# Mutational analysis of a minibinder against a LuxR family regulatory protein

The target was a bacterial regulatory protein of the LuxR family.

Target sequence: MKAPIAEFSRKYSLSKREQDVLTLLVSRIVNAEEISKRLGISQNTVRIHVKNINTKVGVRSKSEILSTFIGFLGTFYDIPQDLGSDLGIPLPPSARSGVDVVETN

Starting binder: SEKKRKFAENFFSRLENLAATGSEADRQVARAVMYAFHVLQIESGVESVADLAVKDVIGKLEKLISVVSKRLGKDSPAAQLLEEQLKEIKKLQ

Predicted complex (target, then binder):
């Protein structure tokens, strides 16, 4: 998972600490206290990082960060839509929607 | 466990090799399988593919094999890779 997290972080201009928070979020470690303990930072600092990630990605919640990251993974792996549908994989909509996710950032 | 970690490393190494060297269809399937396991990791709330429950890996492989065999044929490199990995993970039950 390291490479797609790094590329997502580059796309959205996440800081090193924001990338560390994202890494825990994609592992479903979403509790500010647990993130605080894992990273050795205050819970208030965790809340600031999550707010900054939300702002930079253009979403409002940790759940939307995860949904956006999963959509990004489909683009990162360059998976044809028909194959993704056959495998039951949640991919972004057609090539039109892929423009909004792919390389514009 | 160490056995699960070695399974996951070998599995992804084989997928990456197929994605680099296979036919276009096998390359696409290899990337799709890596994506499917990363989504499963996220949905399961684990820190690595190696931390997935053996039963969940088996279930995912069985579904992928069904789809890949229909799409590329059961003798395709992608289908054979998945069948071999299913055999290996079943040893860890």
């Amino acid at each position: 998972m390291k490479a797609p997290i790094a590329e997502f972080s580059r796309k959205y201009s996440l800081s090193k600490r924001e990338q560390d928070v994202l890494t825990l979020l994609v592992s479903r470690i979403v509790n500010a206290e647990e993130i605080s303990k894992r990273l050795g930072i205050s819970q208030n600092t965790v809340r600031i990082h999550v707010k900054n990630i939300n702002t930079k990605v253009g979403v409002r919640s940790k759940s939307e960060i995860l949904s956006t990251f999963i959509g990004f993974l489909g683009t990162f792996y360059d998976i044809p839509q028909d194959l993704g549908s056959d495998l039951g994989i949640p991919l972004p909509p057609s090539a039109r929607s892929g423009v909004d996710v792919v390389e514009t950032n | 466990s160490e056995k699960k970690r070695k399974f996951a490393e070998n599995f992804f190494s084989r997928l990456e090799n197929l994605a680099a060297t296979g036919s276009e269809a096998d390359r696409q399937v290899a990337r799709a399988v890596m994506y499917a396991f990363h989504v499963l990791q996220i949905e399961s709330g684990v820190e690595s593919v190696a931390d997935l429950a053996v039963k969940d890996v088996i279930g995912k492989l069985e579904k992928l094999i069904s789809v890949v065999s229909k799409r590329l044929g059961k003798d395709s490199p992608a289908a054979q890779l998945l069948e071999e990995q299913l055999k290996e993970i079943k040893k860890l039950q």

All structures and effects described here were computed, not measured, each outcome resting on how a modelled interface scored.

## Step 1. A32F, I42A and R71Y

The binder's A32 lay against target I79 and L83, I42 against M1, F69 and I70, and R71 formed salt bridges with D82 and D86. Mutating all three was predicted to be harmful, and the starting design remained the parent. F32 reached additional target residues, but A42 gave up its packing and Y71 the salt bridges. Those losses may have outweighed the gain, though no single mutation could be blamed.

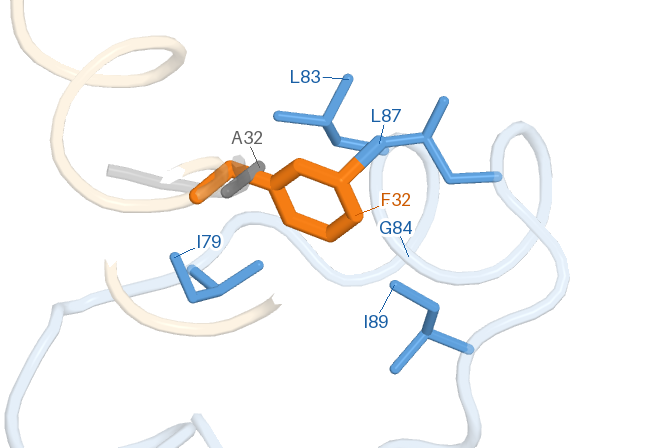
A32F near target I79, L83, G84, L87 and I89, with the old side chain gray, the new one orange and target residues blue. In every panel, a dashed line is a polar contact in that particular model; some don't hold up in repeat predictions, and the text doesn't count them.

## Step 2. Q28E

Q28, in the binder's second helix, rested on target P80. With glutamate there, predicted affinity increased, and the variant became the parent. E28 touched the same proline and formed no salt bridge, so the contacts left the gain unexplained.

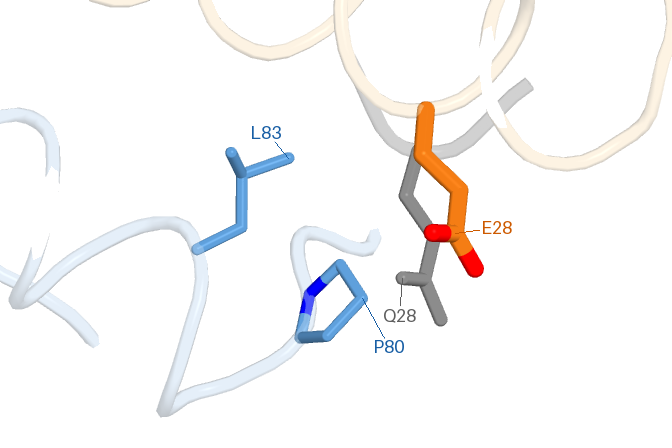
Q28E with target P80 and L83.

## Step 3. A36G

The binder's A36 only grazed target I89. Removing its methyl group was predicted to be harmless but brought no gain, and the parent was kept. G36 remained marginally in contact with I89, suggesting that the methyl had contributed little.

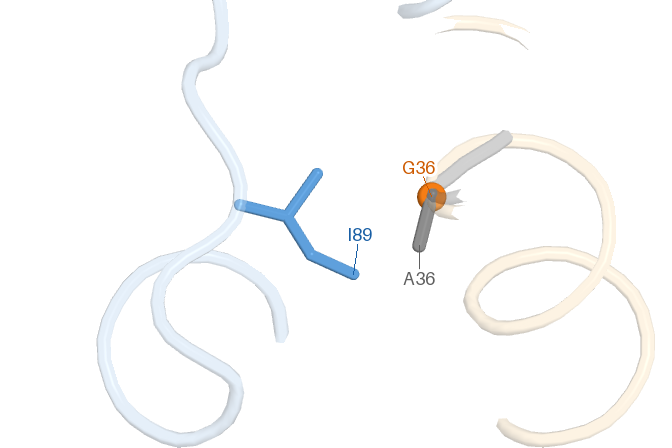
A36G with target I89.

## Step 4. I42M

I42 of the binder sat on a largely hydrophobic patch formed by target M1, V26, F69 and I70. Methionine came out behind in the prediction and was discarded. It retained these partners and added a backbone hydrogen bond to target R28. The contacts thus did not explain the decline, although a branched, less flexible side chain may fit better.

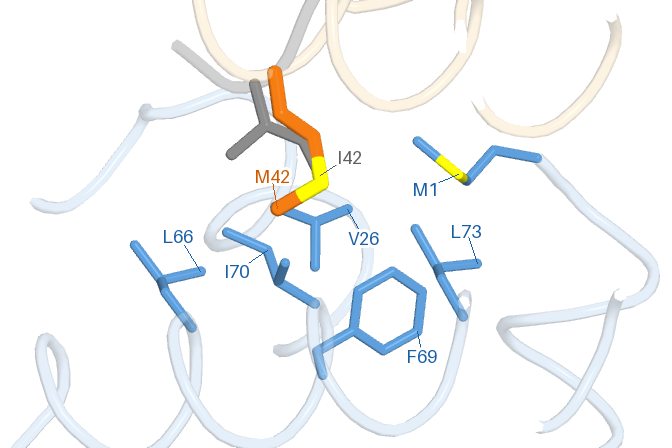
I42M among target M1, V26, L66, F69, I70 and L73.

## Step 5. V39I

V39, in the second helix, made only glancing contact with target I70. Isoleucine left predicted affinity about the same and was not adopted. The added carbon settled against I70, apparently to little benefit.

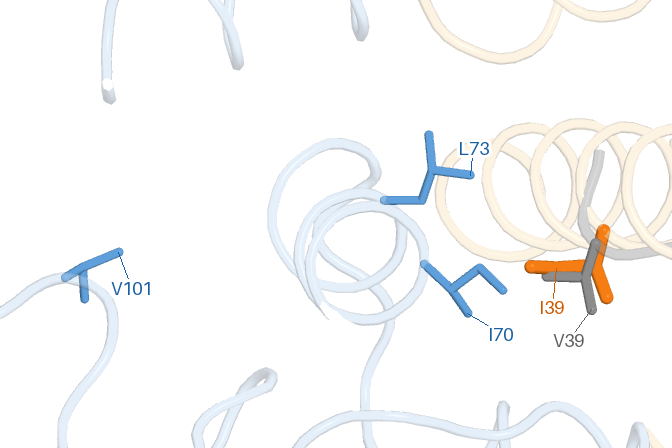
V39I with target I70, L73 and V101.

## Step 6. V39L

The same valine, at the fringe of target I70, was next changed to leucine. This mutation was predicted to be helpful and was carried forward. L39 packed against target P90, while the binder's Y35 lost a hydrogen bond to the I70 backbone. Since isoleucine is equally large, shape probably mattered: leucine branches farther from the backbone, which may have let it reach the proline.

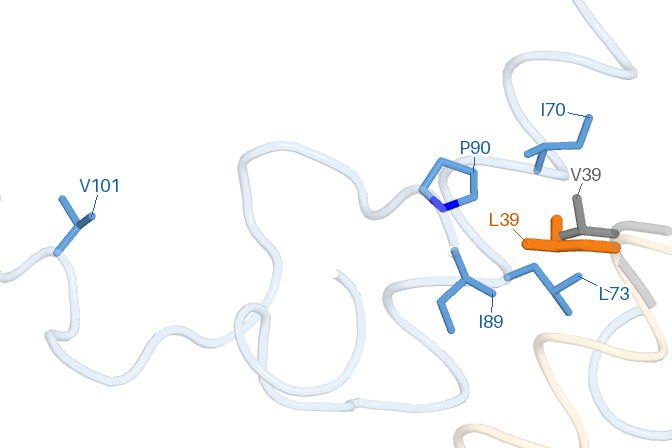
V39L with target I70, L73, I89, P90 and V101.

## Step 7. E28L

The parent's E28 leaned on target P80. Replacing it with leucine was neutral in the prediction, and glutamate stayed. L28 also lay on P80, while binder Y35 lost a hydrogen bond to the P90 backbone. That a hydrocarbon did as well argued against negative charge being required here.

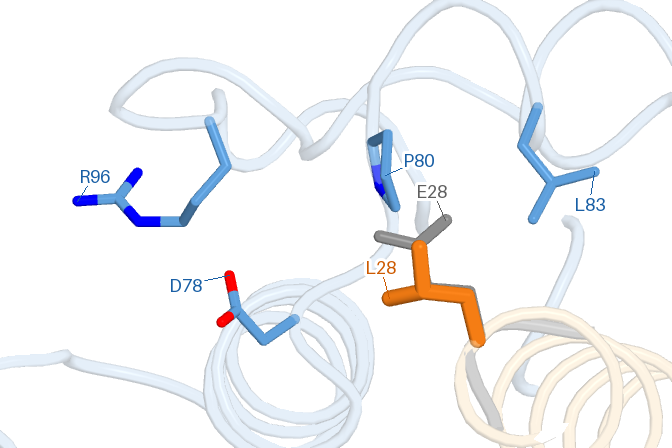
E28L with target D78, P80, L83 and R96.

## Step 8. Y35V

The binder's Y35 nestled among target L73, G74, Y77, I79, I89 and L91 and hydrogen-bonded to the P90 backbone. Predicted affinity decreased sharply with valine, which was rejected. V35 lost G74, L91 and the hydrogen bond, and binder R31 and I42 also lost contacts. Valine was probably too short to fill this pocket, and it lacked a hydroxyl for the target backbone.

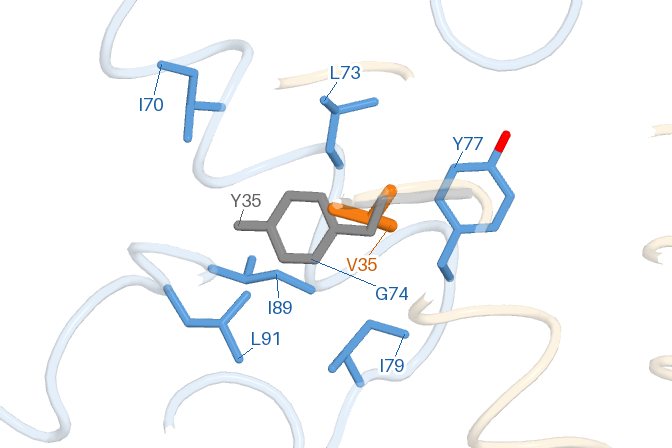
Y35V among target I70, L73, G74, Y77, I79, I89 and L91.

## Step 9. K63Y

K63, in the binder's third helix, had no consistent target partner. Tyrosine came out level in the prediction, so lysine was retained. Y63 hydrogen-bonded to the backbone of target D86 and packed against L87, yet these additions, perhaps too peripheral, gave no advantage.

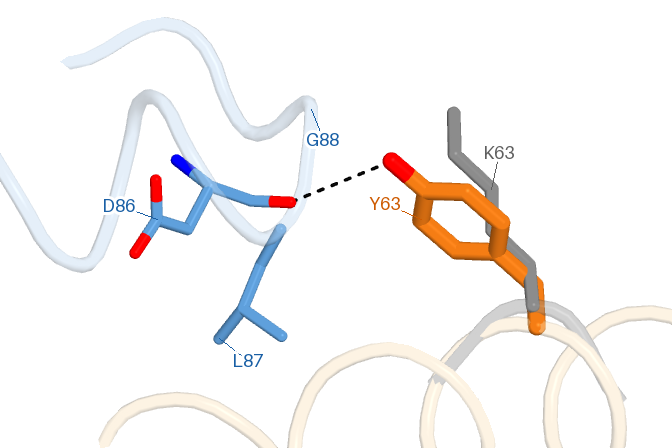
K63Y with target D86, L87 and G88.

## Step 10. L39A

The binder's L39, in contact with target P90, was shortened to alanine. The mutation was predicted to be very harmful, and leucine stayed. A39 made no lasting target contact, and the return of binder Y35's hydrogen bond to the I70 backbone did not compensate. The position seemed to need hydrophobic bulk, best supplied by leucine among the residues tried.

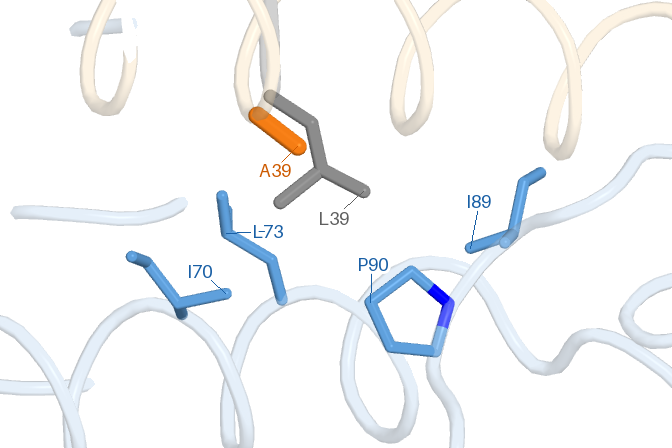
L39A with target I70, L73, I89 and P90.

## Step 11. K63Q

The binder's K63, still without a regular partner, was changed to glutamine. Predicted affinity was essentially unchanged, and the parent stood. Q63 merely brushed target L87. Charged, aromatic and amide side chains had now performed alike, suggesting a tolerant position.

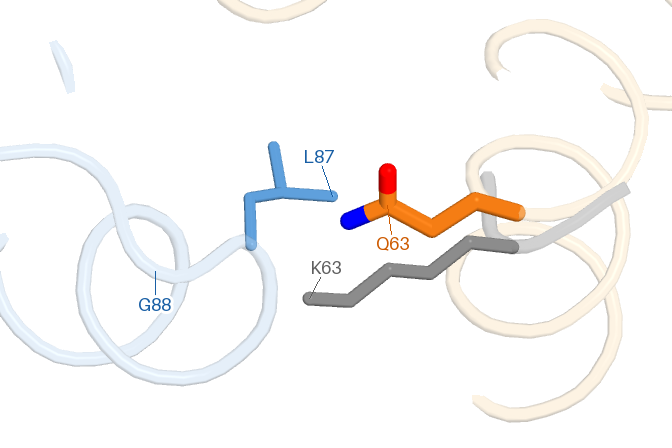
K63Q with target L87 and G88.

## Step 12. R31I

R31, in the second helix, lay along target Y77 and hydrogen-bonded to the backbone of Y77 and D78. Isoleucine came out far behind in the prediction and was dropped. I31 still touched Y77 but formed neither bond, and binder M34 and I42 lost packing. Arginine's long, hydrogen-donating side chain probably anchored this stretch of target backbone, as a hydrocarbon could not.

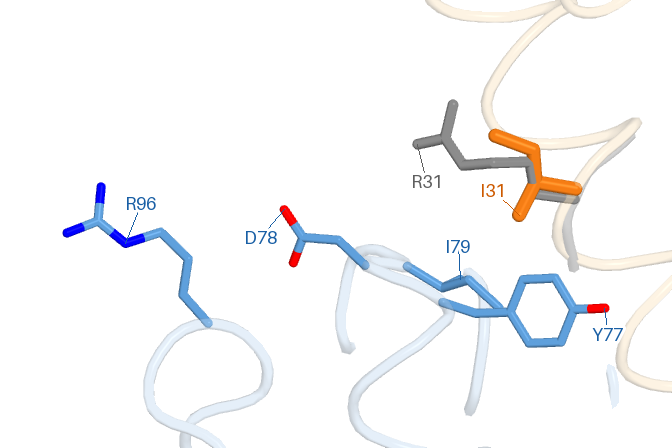
R31I with target Y77, D78, I79 and R96.

## Step 13. M34V

The binder's M34 also bordered target Y77. Valine was predicted to be harmless, though no better, and was not kept. V34 preserved the contact, while binder R31 gained a salt bridge with target D78 and binder H38 lost packing against Y77. A smaller hydrophobic residue appeared sufficient.

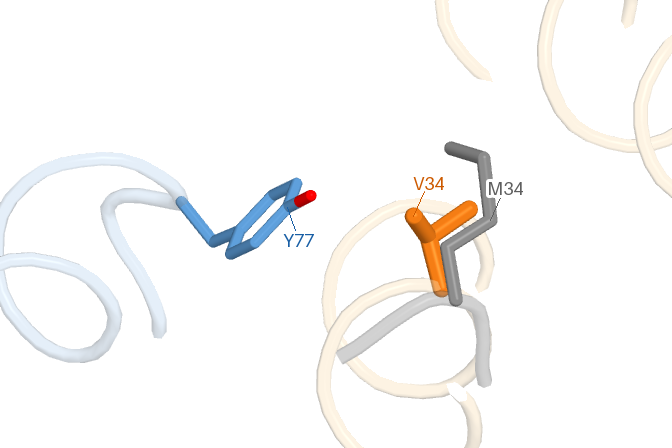
M34V with target Y77.

## Step 14. L40S

L40, in the second helix, had no persistent contact with the target. Serine increased predicted affinity and entered the parent. S40 made no such contact either, but the binder's H38 now met target P4, and Q41 met target M1. The effect was presumably indirect, perhaps a small shift in how the helix sat.

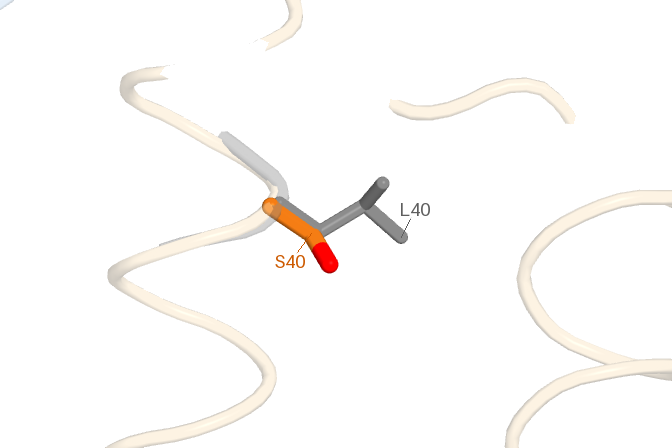
L40S, with no target residue near enough to be drawn.

## Step 15. V29A, A36G and L64A

The binder's V29, A36 and L64 rested on target L83, I89 and L87, respectively. Shrinking all three came out ahead in the prediction, and they were carried forward together. Each now only skimmed its partner, while binder K63 gained packing against L87 and binder H38 lost packing against Y77. Smaller residues may have let the helices settle more comfortably. A36G alone had been neutral in an earlier parent, and no single mutation could be credited.

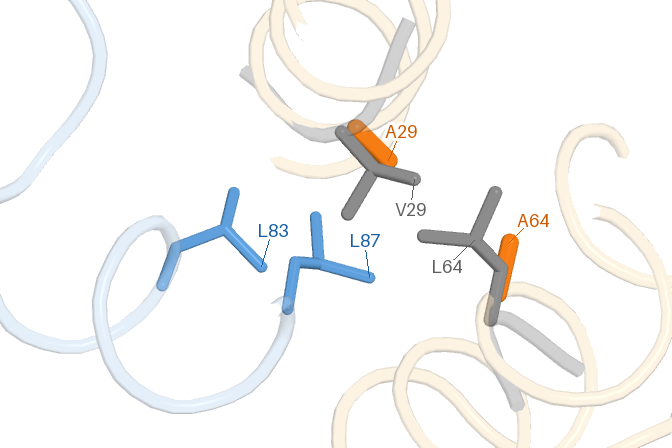
V29A and L64A with target L83 and L87.

## Step 16. R71E

R71, in the third helix, packed against target D82 and L83 and formed salt bridges with D82 and D86. Reversing its charge was predicted to be harmful, so arginine remained. E71 lost these interactions and placed a negative charge near D86. Lost attraction and added repulsion were the likely causes, consistent with the decline when R71Y removed the bridges in step 1.

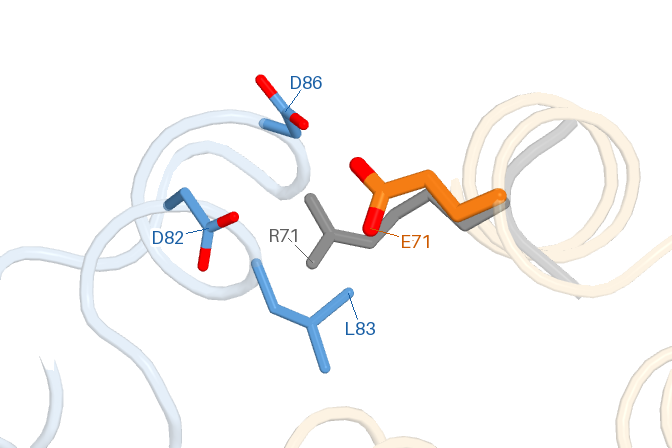
R71E with target D82, L83 and D86.

## Step 17. Y35W

In this parent, Y35 contacted target L73, G74, Y77, I79 and I89 and hydrogen-bonded to the G74 backbone. Predicted affinity decreased with tryptophan, and tyrosine was kept. W35 exchanged I89 for L91 and lost the hydrogen bond. Together with the steeper decline for valine, this suggested a pocket suited to an aromatic ring of tyrosine's size bearing a hydroxyl.

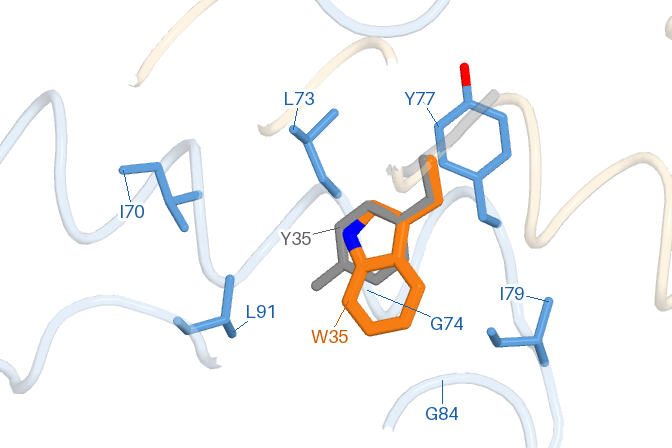
Y35W among target I70, L73, G74, Y77, I79, G84 and L91.

## The final design and the target's preferences

The best design, from step 15, carried Q28E, V29A, A36G, V39L, L40S and L64A. It came out far ahead of the starting binder in the prediction, and its interface was modelled with confidence.

Final binder: SEKKRKFAENFFSRLENLAATGSEADREAARAVMYGFHLSQIESGVESVADLAVKDVIGKLEKAISVVSKRLGKDSPAAQLLEEQLKEIKKLQ

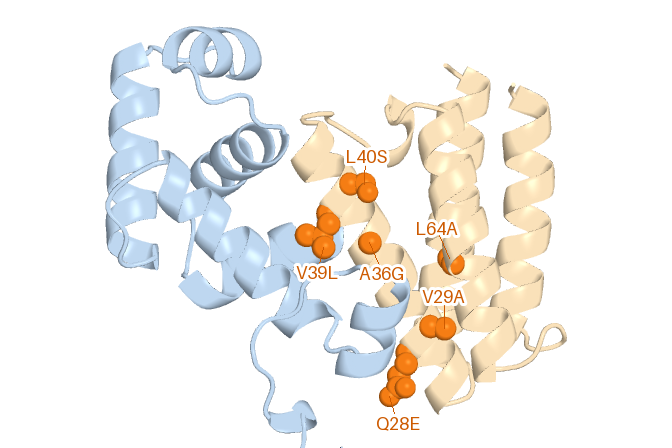
The final complex, with the target pale blue, the binder pale orange and side chains differing from the start shown as orange spheres.

The predictions favored an interface built on the binder's second helix: tyrosine at 35 in the pocket lined by target L73, G74, Y77, I79 and I89, arginine at 31 bonding to the Y77 and D78 backbone, and isoleucine at 42 on the patch around F69 and I70. Leucine was preferred at 39, although it held no steady target contact in the final model. From the third helix, arginine at 71 complemented target D82 and D86. Binder H38 and E47 also engaged target Y77 and R38, respectively, but were never varied.

Elsewhere, the predictions favored glutamate or leucine at binder position 28, serine at 40, and small residues at 29, 36 and 64 as a set, while 34 and 63 tolerated the changes tried. They disfavored shrinking 35 or 39, enlarging 35 to tryptophan, methionine at 42, losing the hydrogen bonds from 31, and a negative charge at 71. Additional contacts alone did not reliably raise predicted affinity.